# Side-chain replacements in an antibody against a plasmid stabilization system protein

The target is a plasmid stabilization system protein from Planctomycetota: MRYRVLLSDELLAGVERHLDYLEQQSGGPGVAARWWEKAVEQVLSLDQMPNRCPLAPENDFEELTIRMLIVDRCLFLFTVDEKESVVRVLKMRHGSQSPRPL

The starting antibody Fv, numbered sequentially along each chain, is: VH: EVQLLESGGGLVQPGGSLRLSCAASGFRIRLYGMNWVRQAPGKGLEWVSSIEGGRGSTYYADSLKGRFTISRDNSKNTLYLQMNSLRAEDTAVYYCARVSKFALYIWGQGTLVTVSS VL: QSVLTQPPSASGTPGQRVTISCTGTSSNLGAGNDVSWYQQLPGTAPKLLIYGNNKRPSGVPNRFSGSKSGTSASLAISGLRSEDFADYYCGTINYSEGSVVFGGGTRLEIK

This is the structural model for those sequences.
């Protein structure tokens, strides 16, 4: 079964902030571009077997089942809607940041 | 099912302008690095311009010196190349290409631009 | 200077193996950027043959192989066939400069 992967506006805004951070740290755009090119392939791969990903600590705050996909120390937090066959990627954070309510 | 289709090529006089389009299907253009690459008759591949996935930062080959502008319309899932102050040496087939696996993975079939008096 | 140098031509006979070289600089291939290879059959758009120095997209036969060492890269084609008559380009995305560079291309003739 294949799922439709939906990326929220909040997620995309978080991605853009992370890209700005990577650019500042590297002094150039190449590191940021390379990171996102890797990350987007992994995020969109959630169209198959999204339940392979571990549960996120954010579940302590939510009634929903929140899973995480890890890319280079960043966590992409998502839910799986089995009824609609949809994966909703809601937010990203760095793994060193504390989990917070969504 | 992933496809790119260029359009908007044609005959134009030197000094003129032309806007090329690249319609993307099977993926969201906002998410991927997109490129224009051209090939003059009998010549090799020459990179023209890129726009990054995500925030959309843009880059250009030095030889174009501000005459060309890459852009995208995410709601129409379409990449554009605005070409101004065209010269005979801009005559080429123009391809759009999508980045994946750190390479130009998906290519369109190209659109011909002829700059001639 | 982001220049990739290829021989302008190569040739072989059906069933043979041919290699096509691509020589870069310390600022492109020597800076850890991957090499990719593109095939352009007569009258068609380029098609990716090799990414990540030595990896094949789905549908590309394993008789096409790539390698990279330092500033040099190579495309090898074994078991040459008449349909391999094409132009072959090496290329790299230079992430430190935000640019894309191609070699000048190699016309492969099958005799």
């Amino acid at each position: 079964m294949r799922y439709r992967v939906l990326l929220s506006d909040e997620l995309l805004a978080g991605v853009e902030r992370h890209l700005d951070y990577l650019e500042q740290q590297s002094g150039g755009p190449g590191v940021a571009a390379r990171w996102w090119e890797k990350a987007v392939e992994q995020v969109l791969s959630l169209d198959q077997m999204p339940n392979r990903c571990p549960l996120a600590p954010e579940n302590d705050f939510e009634e929903l089942t929140i899973r995480m996909l890890i890319v280079d120390r960043c966590l992409f937090l998502f839910t799986v809607d089995e009824k609609e066959s949809v994966v909703r990627v809601l937010k990203m954070r760095h793994g060193s940041q504390s989990p917070r309510p969504l | 099912e992933v496809q790119l289709l260029e359009s908007g090529g044609g005959l134009v006089q030197p000094g003129g302008s032309l806007r090329l389009s690249c319609a993307a299907s099977g993926f969201r253009i906002r998410l991927y690095g997109m490129n224009w690459v051209r090939q003059a008759p009998g010549k090799g591949l020459e990179w023209v311009s890129s726009i990054e996935g995500g925030r959309g930062s843009t880059y250009y080959a030095d030889s174009l010196k501000g005459r060309f502008t890459i852009s995208r319309d995410n709601s129409k899932n379409t990449l554009y190349l605005q070409m101004n102050s065209l010269r005979a040496e801009d005559t080429a087939v123009y391809y759009c290409a999508r980045v994946s696996k750190f390479a130009l993975y998906i290519w369109g079939q190209g659109t011909l631009v002829t700059v001639s008096s | 200077q982001s220049v990739l140098t290829q021989p302008p031509s190569a040739s072989g006979t059906p069933g043979q193996r041919v290699t096509i070289s691509c020589t870069g600089t310390s600022s492109n291939l020597g800076a850890g950027n991957d090499v990719s290879w593109y095939q352009q059959l007569p009258g068609t758009a380029p098609k990716l043959l090799i990414y990540g120095n030595n990896k094949r997209p789905s549908g590309v036969p394993n008789r096409f192989s790539g390698s990279k060492s330092g500033t040099s890269a190579s495309l090898a084609i074994s078991g040459l066939r008449s349909e391999d008559f094409a132009d072959y380009y090496c290329g790299t995305i230079n992430y430190s400069e935000g640019s894309v560079v191609f070699g000048g291309g190699t016309r492969l003739e099958i005799k």

All structures and binding effects described here are computed predictions, and none has been measured.

(1) Introducing heavy-chain L31A is predicted to lower affinity sharply. The original leucine, in CDR-H1, packs against target L7 and V40, and its backbone hydrogen-bonds to target W36. The mutant has no reliable docked position. Alanine retains the backbone groups, so the likely cause is the loss of nonpolar bulk against this hydrophobic patch.

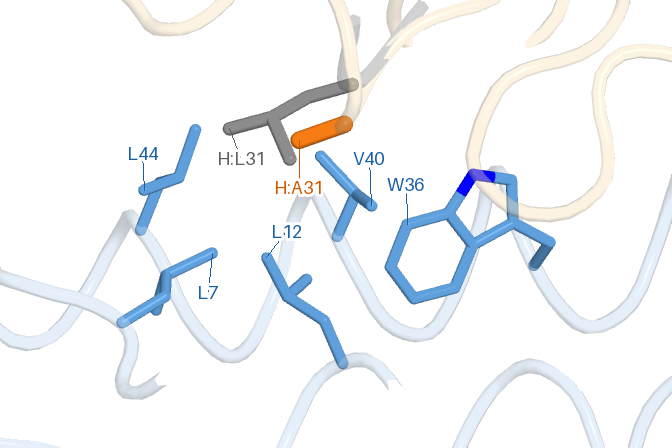
Heavy-chain L31A is shown with target L7, L12, W36, V40 and L44, with the old side chain gray, the new one orange and target residues blue. The close-ups each come from a single predicted structure, whose polar contacts are dashed; the text goes by what most predictions agree on, which may be fewer bonds.

(2) Predicted binding by the heavy-chain G53L/R98H mutant trails that of the best design so far, still the starting antibody. G53, in CDR-H2, only grazes target W36, and R98, in CDR-H3, has no persistent target contact. The mutant cannot be placed with confidence. Leucine may crowd a spot suited to glycine, but the two replacements cannot be separated here.

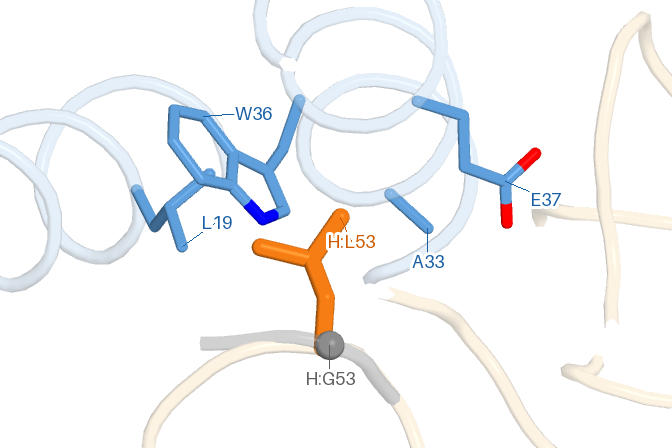
Heavy-chain G53L is overlaid on the earlier pose, with target L19, A33, W36 and E37.

(3) For heavy-chain L31I/G54H, the model gives essentially unaltered binding. The antibody nevertheless sits differently. Isoleucine leaves target L7 and V40 for L12, V15, E16 and W36, while histidine packs on target V40 and L44, where glycine only brushed E16 and W36. The new hydrophobic contacts may compensate for the old, and the starting design is retained.

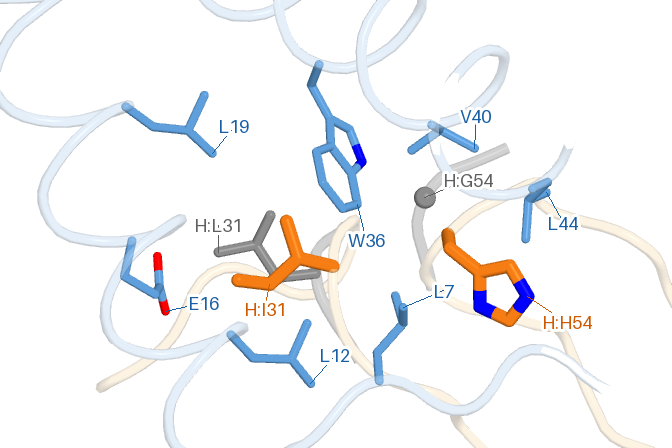
Heavy-chain L31I/G54H is shown with the old binder laid onto the new pose, near target L7, L12, E16, W36, V40 and L44.

(4) The heavy-chain L31Q/S100Y mutant is judged far worse in computed binding than the best design so far. No dependable pose emerges. Glutamine brings a polar amide to the position facing target L7 and V40, and tyrosine puts a large ring where the CDR-H3 serine hydrogen-bonds to target E41. Either could be responsible.

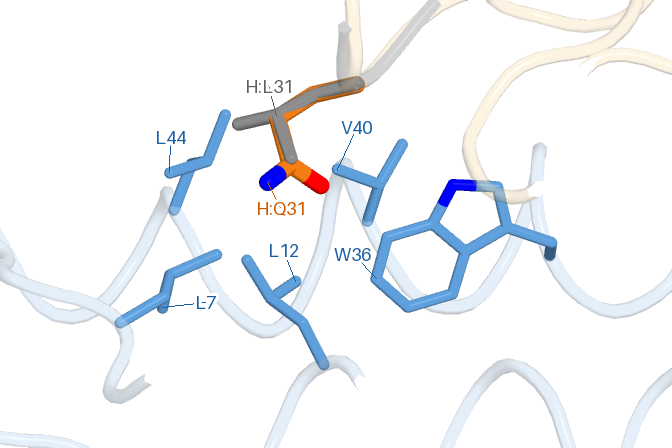
Heavy-chain L31Q is overlaid on the earlier pose, with target L7, L12, W36, V40 and L44.

(5) Bearing light-chain G32D, the antibody is expected to bind more strongly. The CDR-L1 glycine has no lasting contact, whereas the aspartate hydrogen-bonds through its backbone to target R34. Heavy-chain L31 also gains packing on target W36. Since the new bond uses the backbone, aspartate may help by settling the loop's shape. This mutant becomes the best design so far.

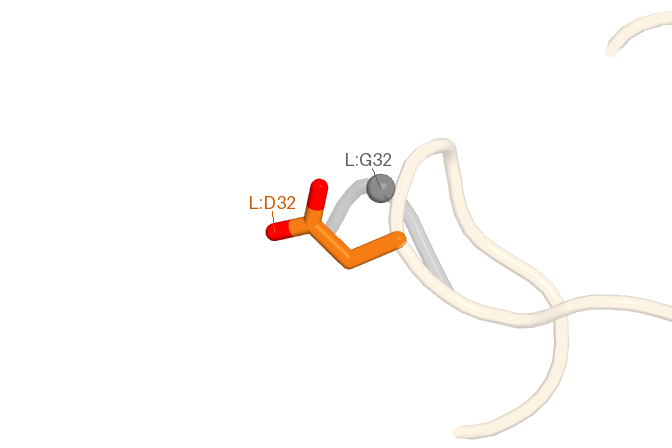
Light-chain G32D is shown, with no target residue near enough to be drawn.

(6) Should heavy-chain A103G be adopted, the target is predicted to be held much more weakly. This CDR-H3 alanine makes no regular contact with the target, and the mutant lacks a credible pose, so the contacts do not explain the loss. Glycine might loosen the loop that presents heavy-chain S100 and F102.

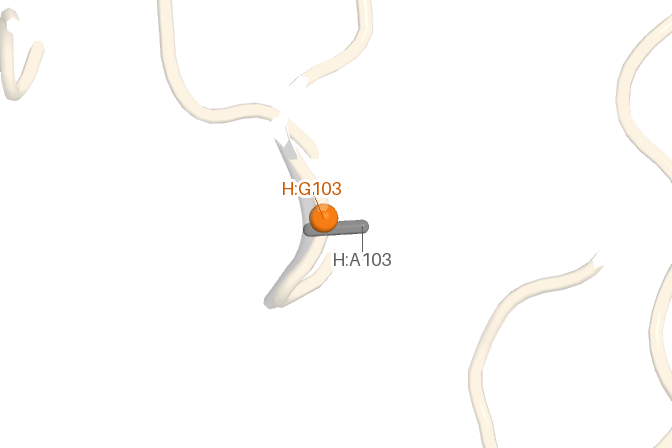
Heavy-chain A103G is overlaid on the earlier pose, with no target residue near enough to be drawn.

(7) Introducing light-chain Y95F leaves predicted affinity about the same. The CDR-L3 tyrosine packs on target A33, R34 and E37 and hydrogen-bonds to E37. Phenylalanine keeps the packing on A33 and R34 but loses E37, and heavy-chain L31 no longer packs on target W36. The hydroxyl thus appears dispensable, perhaps because water can satisfy the glutamate equally well. Tyrosine stays in the design.

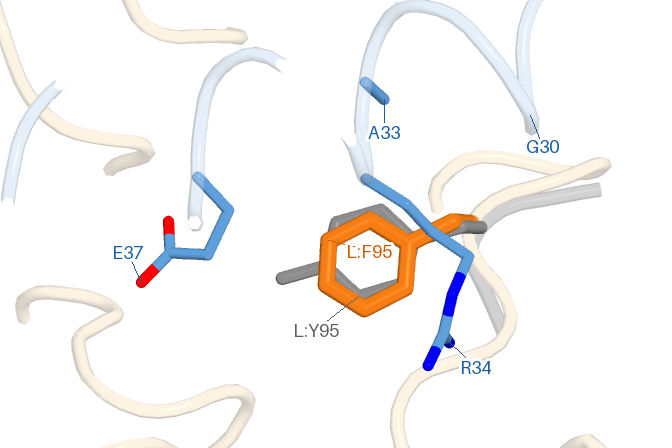
Light-chain Y95F is shown with target G30, A33, R34 and E37.

(8) Modelled binding by heavy-chain Y32E/G53V falls far behind that of the best design so far. Y32, in CDR-H1, had rested on target V40, and G53 had lain just within reach of target W36. The mutant finds no convincing placement. A carboxylate is a poor partner for valine, and a branched side chain may not fit at position 53, though neither effect is isolated.

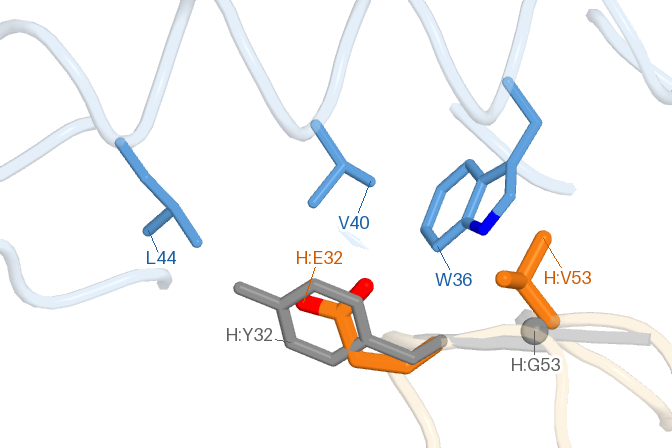
Heavy-chain Y32E/G53V is overlaid on the earlier pose, with target W36, V40 and L44.

(9) For heavy-chain G54L/R55Y, the model gives improved binding. Where glycine scarcely reached the target, leucine packs on its L12, V15, E16 and W36. Arginine had packed on target E16 and L19 and formed salt bridges with D20 and E23; tyrosine packs on L19, D20 and E23 and hydrogen-bonds to both acids. Elsewhere, heavy-chain E52 gains packing on target A33, and heavy-chain F102 on target K38. Heavy-chain L31 and Y32 lose packing on target W36 and V40, respectively, and heavy-chain K101 loses a salt bridge to target E41. Covering more hydrophobic surface plausibly helps, but the gain belongs to the pair, and both replacements are carried forward.

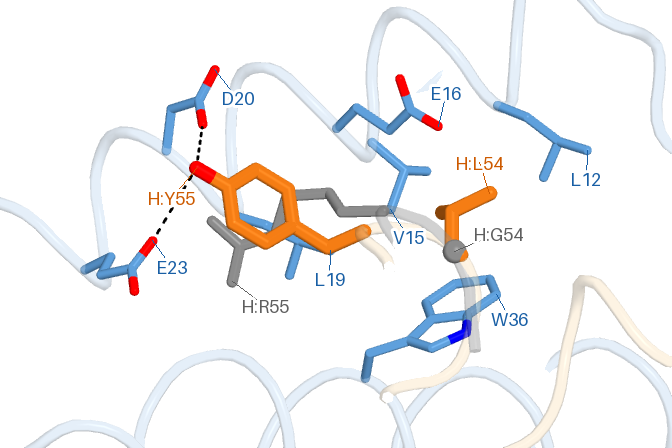
Heavy-chain G54L/R55Y is shown with target L12, V15, E16, L19, D20, E23 and W36.

(10) The heavy-chain L31N mutant is rated far worse in predicted binding than the best design so far. Leucine here packs on target L7 and L12 and keeps its backbone bond to W36, while the mutant has no well-defined pose. Asparagine is close to leucine in size and shape, which suggests that the patch needs nonpolar character as well as volume.

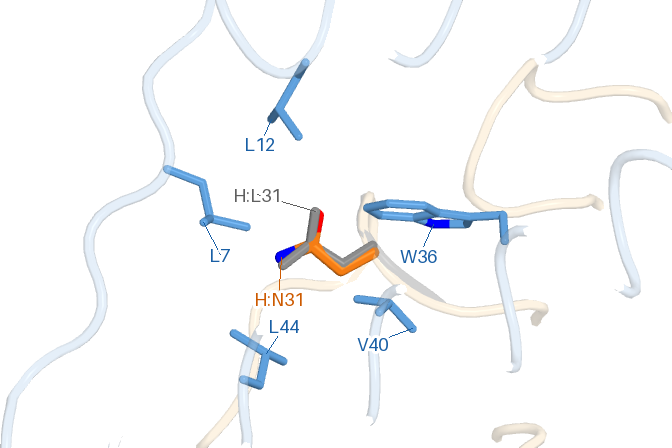
Heavy-chain L31N is overlaid on the earlier pose, with target L7, L12, W36, V40 and L44.

(11) Bearing heavy-chain R30N/Y32K, the antibody is expected to bind much less strongly. R30, in CDR-H1, had packed on target L12 and formed a salt bridge with E16, and Y32 had packed on target L44. The mutant's position is uncertain. Asparagine cannot supply the ion pair, and lysine offers charge to a hydrophobic neighbor, so both may contribute.

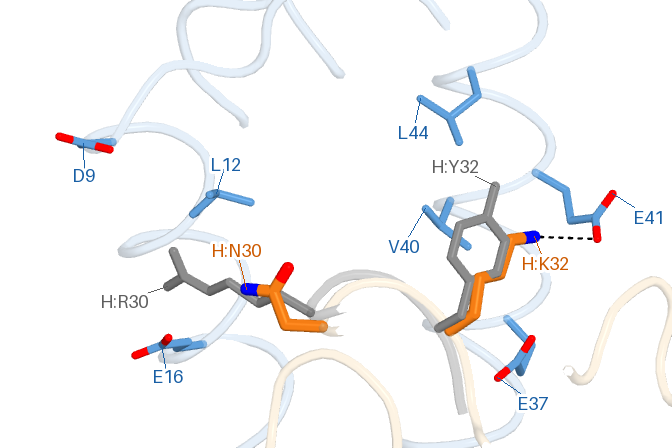
Heavy-chain R30N/Y32K is shown with target D9, L12, E16, V40, E41 and L44.

(12) Should heavy-chain G53T be adopted, the predicted hold on the target becomes far weaker. The glycine's only contact is a glancing one with target W36, yet this single replacement leaves no reliable pose. Together with the leucine and valine mutants, it suggests that the position has little room for a side chain or needs a backbone conformation that glycine adopts most easily.

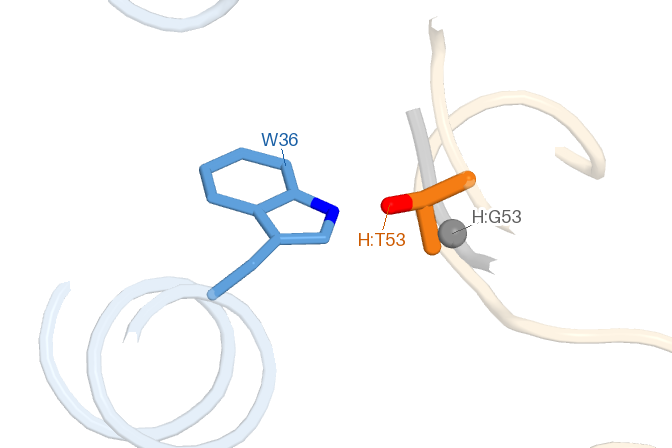
Heavy-chain G53T is shown with target W36.

(13) Introducing heavy-chain L31Q alone greatly lowers predicted affinity. The leucine's packing on target L7 and L12 and its backbone bond to W36 give way to a complex that cannot be modelled with confidence. Glutamine is therefore damaging even without heavy-chain S100Y, probably because an amide is costly to bury against hydrocarbon.

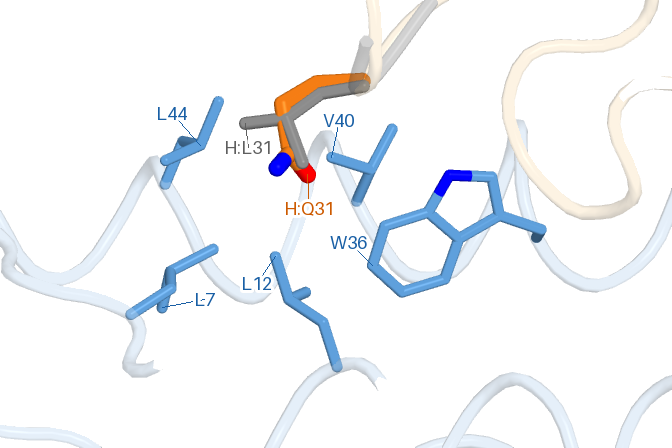
Heavy-chain L31Q is overlaid on the earlier pose, with target L7, L12, W36, V40 and L44.

(14) Computed binding by heavy-chain R30I/Y59I trails that of the best design so far. The antibody shifts to a different pose. Position 30 exchanges its packing on target L12 and its salt bridge with E16 for packing on W36. In CDR-H2, Y59 had packed on target P29 and hydrogen-bonded to its backbone, whereas isoleucine makes no stable contact. The new packing apparently fails to repay these combined losses.

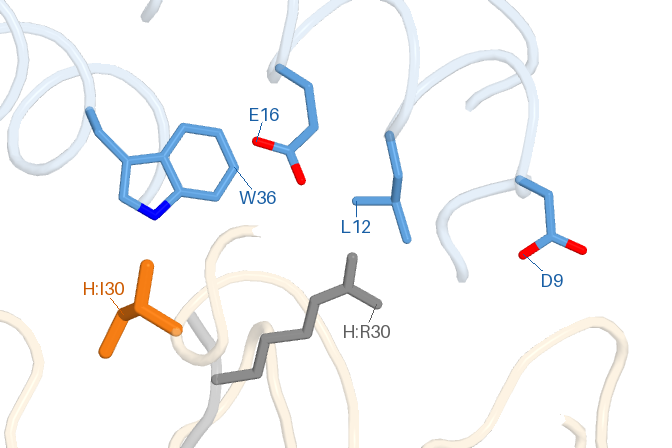
Heavy-chain R30I is shown with target D9, L12, E16 and W36.

(15) For heavy-chain L31W/L54V, the model gives severely impaired binding. The leucines had together covered target L7, L12, V15, E16 and W36, and the mutant has no trustworthy pose. Tryptophan may be too large for one site and valine too short for the other, but their separate effects are unknown.

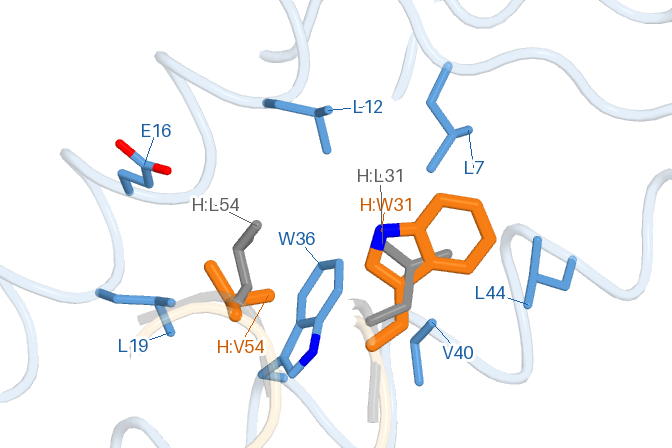
Heavy-chain L31W/L54V is shown with target L7, L12, E16, L19, W36 and V40.

(16) The heavy-chain R28N/Y55R mutant is judged better in predicted binding than the best design so far. R28, in CDR-H1, only skims target L7 and L12, and asparagine makes no consistent contact. The restored R55 packs on target E16 and L19 and replaces tyrosine's hydrogen bonds to D20 and E23 with salt bridges. Heavy-chain R30, E52 and F102 lose packing on target L12, A33 and K38, respectively. Charge pairing may explain the gain, although R28N could share in it. The result also hints that leucine was the useful part of heavy-chain G54L/R55Y. Both replacements are kept.

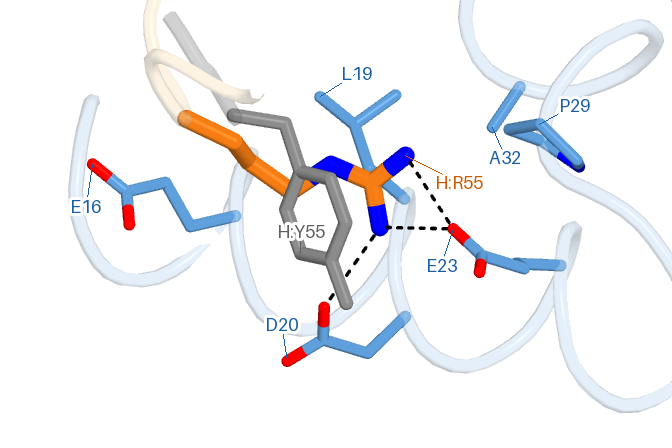
Heavy-chain Y55R is shown with target E16, L19, D20, E23, P29 and A32.

The best design overall carries heavy-chain R28N/G54L and light-chain G32D. It has a confidently modelled interface and is predicted to bind far better than the starting antibody.

Its sequence is: VH: EVQLLESGGGLVQPGGSLRLSCAASGFNIRLYGMNWVRQAPGKGLEWVSSIEGLRGSTYYADSLKGRFTISRDNSKNTLYLQMNSLRAEDTAVYYCARVSKFALYIWGQGTLVTVSS VL: QSVLTQPPSASGTPGQRVTISCTGTSSNLGADNDVSWYQQLPGTAPKLLIYGNNKRPSGVPNRFSGSKSGTSASLAISGLRSEDFADYYCGTINYSEGSVVFGGGTRLEIK

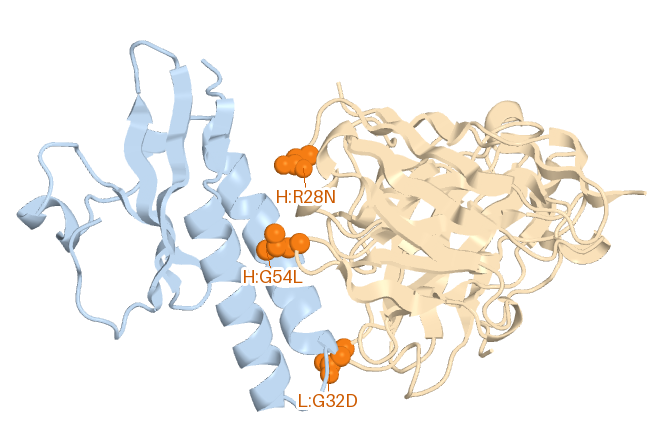
The final complex is shown with the target pale blue, the antibody pale orange and the side chains that differ from the start as orange spheres.

The predictions favor an antibody that covers the hydrophobic face of the target's helices with medium-sized aliphatic side chains. Heavy-chain L31 meets target L7 and V40, heavy-chain L54 meets target L12, V15 and W36, and the ring of heavy-chain Y32 rests on target L44. The neighboring acids favor positive partners, with heavy-chain R30 at target E16 and heavy-chain R55 at target D20 and E23.

Around target R34 and E37, the favored design places aromatic rings at heavy-chain 102 and light-chain 95, the latter with or without a hydroxyl. Light-chain D32 adds a backbone bond to target R34, and heavy-chain S100 hydrogen-bonds to target E41.

The predictions most clearly disfavor a small or polar residue at heavy-chain 31. They also favor keeping heavy-chain G53 and A103, although these make little or no contact. Charge at heavy-chain 32, loss of arginine at heavy-chain 30 and tryptophan at heavy-chain 31 look unfavorable too, but that evidence comes only from double mutants.